The target was a DUF2505 domain-containing protein from Actinomycetes, possibly a single domain of it.

Target sequence: MRIHETIEHSATPQQIFEMICSPDYQELRCVRSGALEHEVAIEVEDDARTIVTRRRLPTDGFPDFAKKFVGEAVDVVETQVWALTPDEDGGHSASLHLEIPRTPVSLTGSVVLAPGGAGTEHTVEGELKANVPFLGSKIEQAVAPVLGSGLRLEGRLSREWFEQDRT

Starting nanobody (VHH), numbered sequentially along the chain: QVQLVESGGGLVQAGGSLRLSCAASGFTISGTNMHWYRQAPGKEREWVAAILGRRGRTHYADSVKGRFTISRDNAKNTVYLQMNSLKPEDTAVYYCNVGVYRGGILKSSYWGQGTQVTVSA

A model of the two together, with the target as the first chain:
Amino acid sequence: MRIHETIEHSATPQQIFEMICSPDYQELRCVRSGALEHEVAIEVEDDARTIVTRRRLPTDGFPDFAKKFVGEAVDVVETQVWALTPDEDGGHSASLHLEIPRTPVSLTGSVVLAPGGAGTEHTVEGELKANVPFLGSKIEQAVAPVLGSGLRLEGRLSREWFEQDRT
Amino acid sequence: QVQLVESGGGLVQAGGSLRLSCAASGFTISGTNMHWYRQAPGKEREWVAAILGRRGRTHYADSVKGRFTISRDNAKNTVYLQMNSLKPEDTAVYYCNVGVYRGGILKSSYWGQGTQVTVSA
């Protein structure tokens, strides 16, 4: 299933990139998304910054058939590899991989922070795959709205983040 | 050795106030990410509040926003949770938690043993 989600931030691409790369923000995003447990690792390499998060998420919003297989909670592992060098337009880009361990569910794609209006257009796009016979498309359709809600959460978090800087 | 010790729990009537303390030893709390969680009987542990990083940005769960305040005293190496307008649904064991980062990598995560808060109707 193809994924394409866009939100806006009032902050600049550089400001959003610095926020995303901070451990403080990544922990905030984990707890505000409802994670019961979380782990954050941010590694610096030559020209890249790799952000790995693991979240144990409750399955309260899952279809009944999914709850029977995964139980009350599921692990979600997300890897973003950000280029340290800005894009030519002053934006920032990353590769994105998201998976549910021990299942055939994954998202592979990209994240782009582009200048737009007075701030940033934040776009996530990629291929959501659930390689499960007969159920794969139902699983993808159930997961896709959750990905969009996660991105909209980041929009709210950036507003809160930069409001505390003014006070 | 890293330790977190919660205190200040107890029994209080609805509408009352309590202040919880989390005394840290074996590390310096400035620049760390400190959290309060709570767990009611038969429920999953839920996140309550955070004070993050050197800037000390504060964030709250929707259920406690406007009633609870997280703060810290770096000189005493202690994090606080001021709980006002307490409700029976705030009854839980309250835990403090720290994530310790070096070079952007979570090196350690530690939990206290908890302090009981009971709010009677």

All structures and binding effects described here were computed, and none was measured.

## Variant 1: G99R

G99R scored far above the starting design. Glycine at this CDR3 position had only grazed target E27. The arginine lay against E27 and target H38, forming a salt bridge with the former and hydrogen bonds to both the side chain and backbone of the latter. A long, positively charged side chain apparently suited this site, linking an acidic helix residue to the nearby strand. Although binder L106 lost its backbone hydrogen bond with target V40, this variant became the working design.

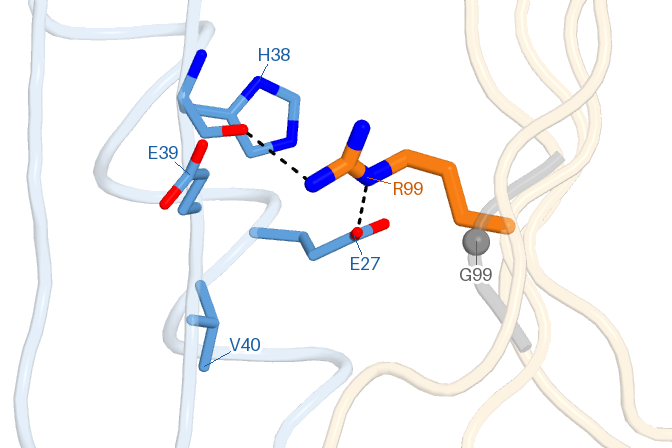
G99R with target E27, H38, E39 and V40; in the close-ups, the old side chain is gray, the new one orange and the target's residues blue. The close-ups each come from a single predicted structure, whose polar contacts are dashed; some don't hold up in repeat predictions, and the text doesn't count them.

## Variant 2: L52F

L52F, in CDR2, was predicted to be harmless but no improvement. Leucine had rested on target D24 and L28, and the larger phenylalanine also reached E27. Elsewhere, binder E44 gained a salt bridge with target R56, and binder R57 a hydrogen bond to the backbone of target W161. However, binder N33 stopped packing against E27, and binder H59 lost its hydrogen bond to target E160. These changes may have cancelled out, and leucine was retained.

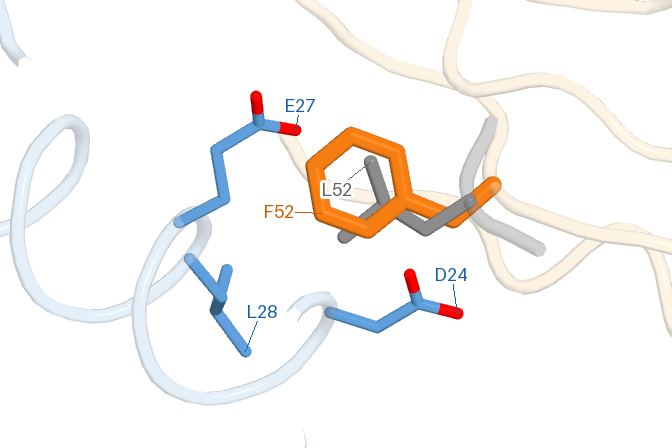
L52F beside target D24, E27 and L28.

## Variant 3: G53S

The predicted effect of G53S was strongly negative. This CDR2 glycine had made only marginal contact with target D24. Serine added a hydrogen bond to D24, while neighbouring binder L52 lost contact with target L28. The contacts alone do not explain so large a drop; the loop may need the small size or backbone freedom of glycine. The mutation was discarded.

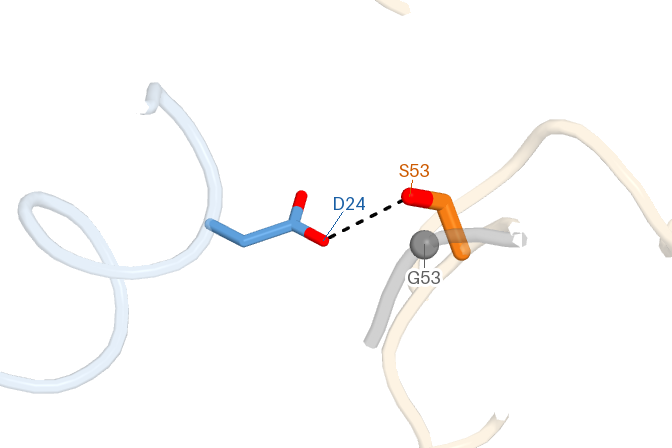
G53S next to target D24.

## Variant 4: R57D and L106H

The combination of R57D and L106H was far inferior to the working design by the score. In CDR2, R57 had packed against target W161 and Q164 and formed a salt bridge with D165. Aspartate exchanged all of this for a salt bridge with target R166. In CDR3, H106 restored the backbone hydrogen bond with target V40, while binder L52 and H59 lost their contacts with target L28 and E160. A short acid near D165 was a plausible cause, but the mutations were not tested separately. Neither was kept.

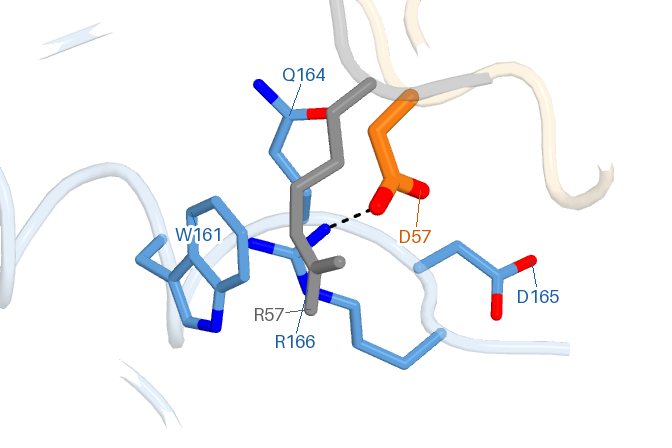
R57D with target W161, Q164, D165 and R166.

## Variant 5: G53S and Y101L

Together, G53S and Y101L scored far below the working design. Y101, in CDR3, had covered target P23, E27 and V40 and hydrogen-bonded to E27, a bond that leucine cannot make. The variant could not be placed reliably on the target, so its contacts were unknown. Because G53S had already scored poorly alone, the share due to Y101L was unclear. Both were dropped.

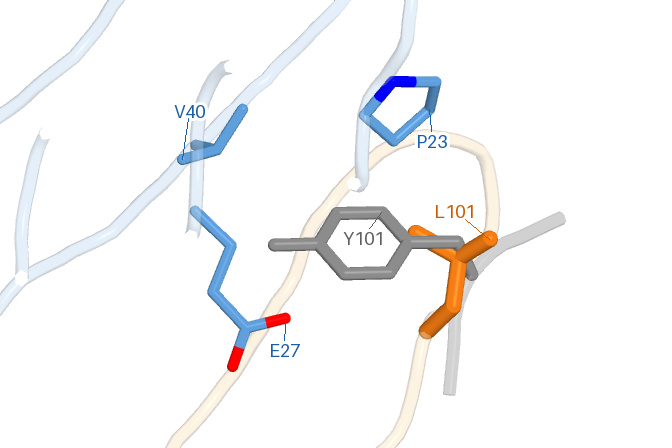
Y101L at target P23, E27 and V40.

## Variant 6: R55S and Y101L

Pairing R55S with Y101L was predicted to be very harmful. Serine removed the charge through which R55, in CDR2, had paired with target D165, and leucine removed the ring and hydroxyl of Y101. Again no dependable binding arrangement emerged. Weakening both loops at once may have been responsible, although either mutation could have sufficed. The working design was unchanged.

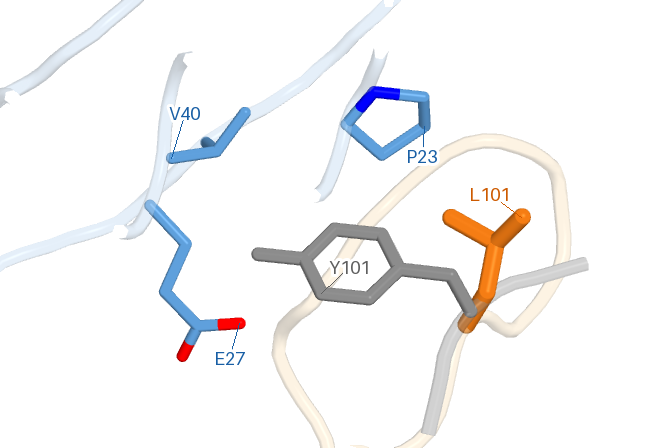
Y101L shown with target P23, E27 and V40.

## Variant 7: L52K

L52K had a large negative predicted effect and was rejected. Where leucine had contacted target D24 and L28, the lysine variant left the position of the whole binder uncertain. A positive charge might seem to suit the acidic D24 and E27. Given that phenylalanine was tolerated, however, this position probably needed a nonpolar side chain.

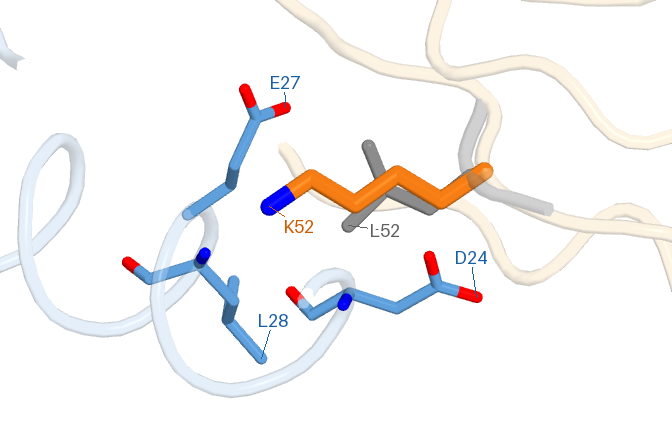
L52K, laid onto the earlier design's pose, with target D24, E27 and L28.

## Variant 8: N33Y and L106T

With N33Y and L106T, the design scored far below the working design. N33, in CDR1, had hydrogen-bonded to both target D24 and E27. Tyrosine packed more widely, across target P23, D24 and E27, but kept only the bond to D24. T106 gained hydrogen bonds to the backbone of target V40, whereas binder R99 stopped packing against E27 and binder H59 lost its bond to target E160. The bulky ring may have crowded the polar network around E27, though its effect was not isolated. Neither mutation was carried forward.

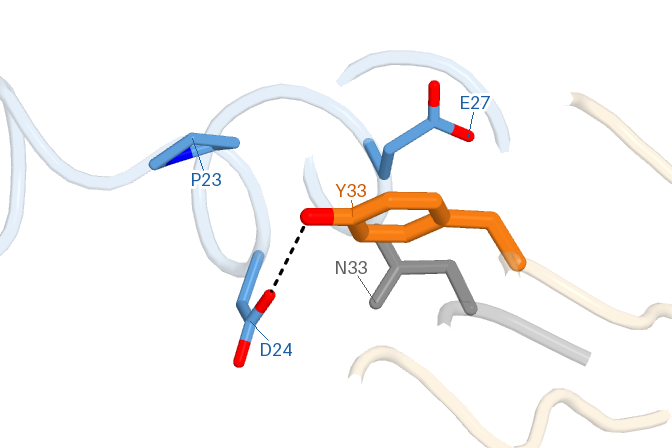
N33Y against target P23, D24 and E27.

## Variant 9: R99L

R99L was predicted to be strongly harmful. Leucine still packed against target E27 and H38, but the salt bridge and hydrogen bonds were gone, and binder Y101 lost contact with target P23. New packing by binder N33, H35 and L106 did not compensate. This suggested that the benefit of arginine came from its charge and hydrogen bonding more than from filling space. R99 stayed.

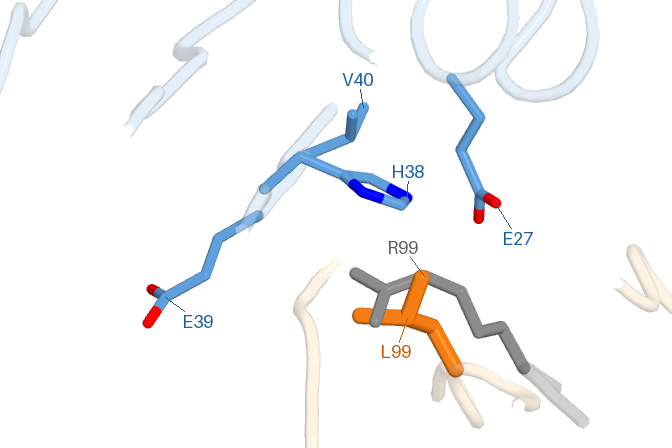
R99L with target E27, H38, E39 and V40.

## Variant 10: G56N and T58I

G56N and T58I, both in CDR2, were together clearly superior to the working design by the score. Binder G56 had no consistent target contact, and asparagine only brushed target Q164. I58 preserved the backbone hydrogen bond that threonine had made to Q164. Between them, binder R57 gained a hydrogen bond to the backbone of target W161, while binder L52 lost contact with target L28. The loop may have settled more favorably against the helix, but these small changes did not fully explain the gain, and neither mutation could be credited alone. Both entered the working design.

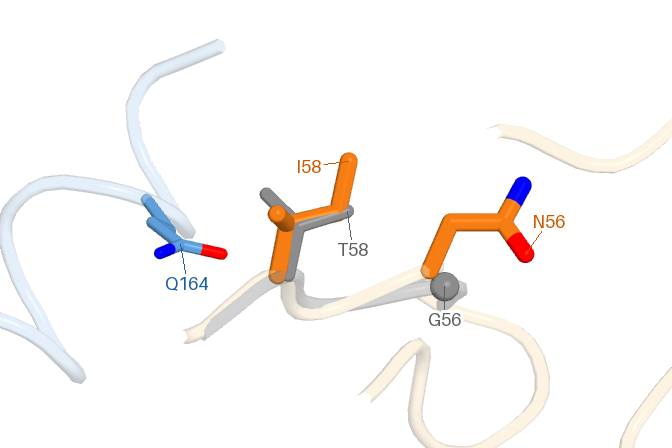
T58I and G56N near target Q164.

## Variant 11: H35Q and Y101I

The predicted effect of H35Q combined with Y101I was strongly negative. H35, in CDR1, and Y101 had each hydrogen-bonded to target E27. Glutamine could in principle make such a bond, but isoleucine could not, and no trustworthy placement was obtained. Disturbing two partners of E27 was a likely reason, with the individual contributions unresolved. Both were discarded.

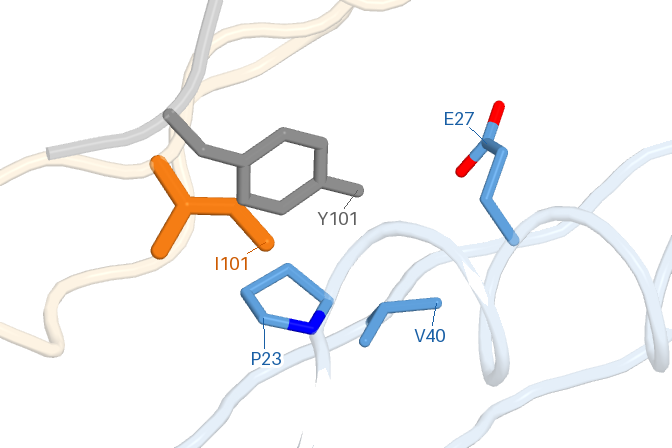
Y101I beside target P23, E27 and V40.

## Variant 12: H35S

H35S scored far below the working design. Histidine had hydrogen-bonded to target E27, whereas serine made no lasting contact with the target, presumably because it was too short. A new salt bridge between framework K65 and target E160 did not offset the loss, and histidine was retained.

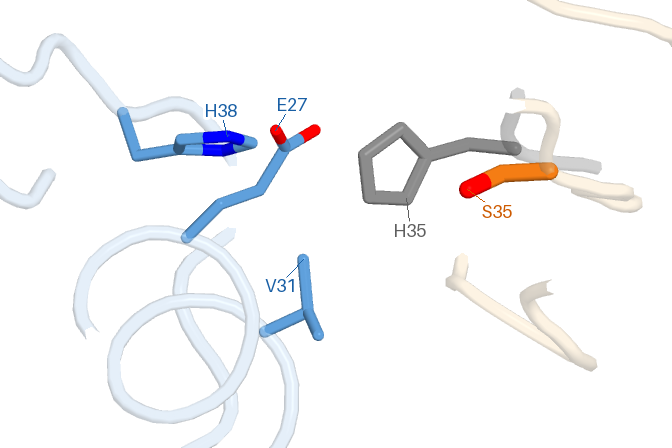
H35S with target E27, V31 and H38.

## Variant 13: Y101V

By the score, Y101V was far inferior to the working design. Valine barely reached target P23, giving up the tyrosine's packing across P23, E27 and V40 and its hydrogen bond to E27. Binder H35 gained some packing against E27. This single mutation agreed with the leucine and isoleucine variants, suggesting that the site needed the reach of the ring, its hydroxyl, or both. Y101 was kept.

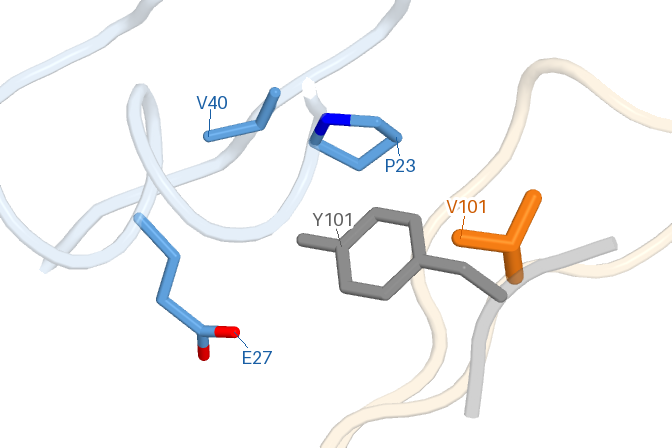
Y101V at target P23, E27 and V40.

## Variant 14: R57I and I105M

R57I with I105M was predicted to be very harmful. I57 still lay against target W161, but lost the arginine's hydrogen bond to that residue's backbone and its salt bridge with target D165. In CDR3, M105 only skimmed target I42, as isoleucine had, and binder N33 lost its hydrogen bond to target E27. As in variant 4, loss of R57 was the likelier cause, although it was not isolated. Neither mutation was adopted.

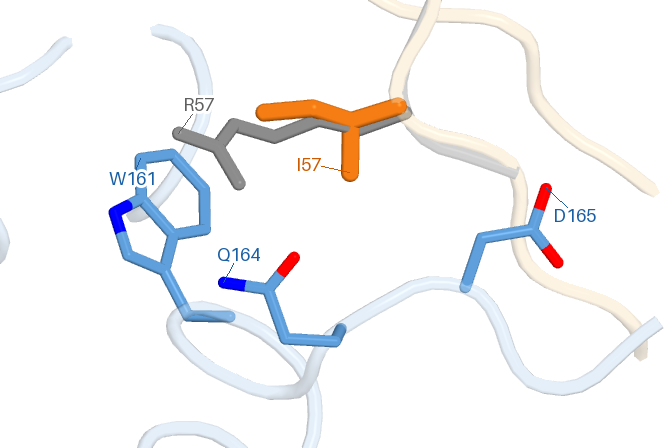
R57I with target W161, Q164 and D165.

## Variant 15: L52I

L52I scored plainly below the working design. Leucine now contacted only target D24, while isoleucine reached L28 as well, and binder R55 gained packing against target D165. These added contacts did not explain the decline. Isoleucine branches closer to the backbone than leucine or phenylalanine, which may have fitted the loop less well. Leucine remained.

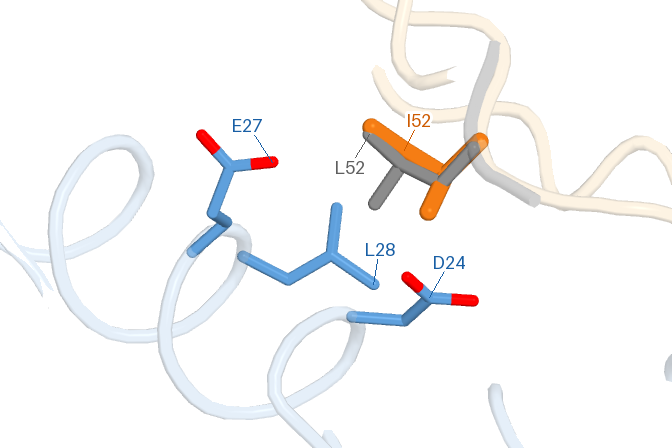
L52I beside target D24, E27 and L28.

## Final design and what the predictions favored

The best design overall was variant 10, carrying G99R, G56N and T58I. It scored far above the starting design, and its interface was modelled with confidence.

Final sequence: QVQLVESGGGLVQAGGSLRLSCAASGFTISGTNMHWYRQAPGKEREWVAAILGRRNRIHYADSVKGRFTISRDNAKNTVYLQMNSLKPEDTAVYYCNVRVYRGGILKSSYWGQGTQVTVSA

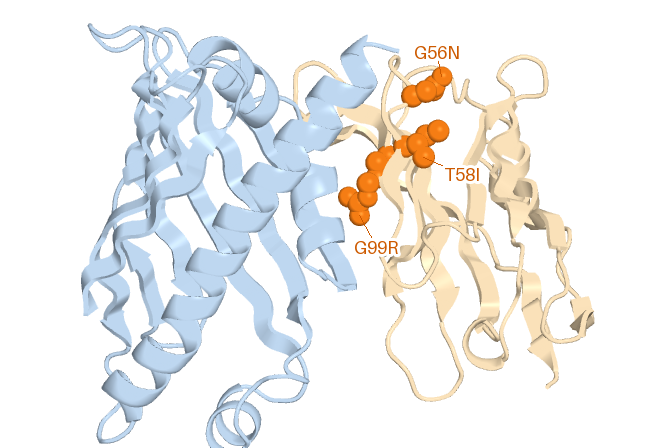
The final complex, with the target in pale blue, the binder in pale orange and side chains that differ from the start as orange spheres.

The predictions favored a binder that surrounded target E27 with polar partners. Single mutations supported arginine at binder position 99, bridging E27 and H38; histidine at 35, long enough to reach E27; and tyrosine at 101, combining a hydrogen bond with packing on target P23 and V40. The compact N33 also bonded to target D24 and E27, although it was replaced only alongside another mutation.

At the target helix bearing W161, Q164 and D165, the predictions favored keeping binder R55 and R57 opposite D165 and adding N56 with I58, all on evidence from paired mutations. Near target D24, they favored leucine or phenylalanine at position 52 and glycine at 53. Binder E44, W47, H59 and G104 also contacted the target but were never varied.

The changes to avoid were short or purely aliphatic replacements for the partners of E27, lysine or isoleucine at 52, serine at 53, and probably loss of the positive charges facing D165. Extra packing or an added hydrogen bond did not by itself ensure better predicted binding.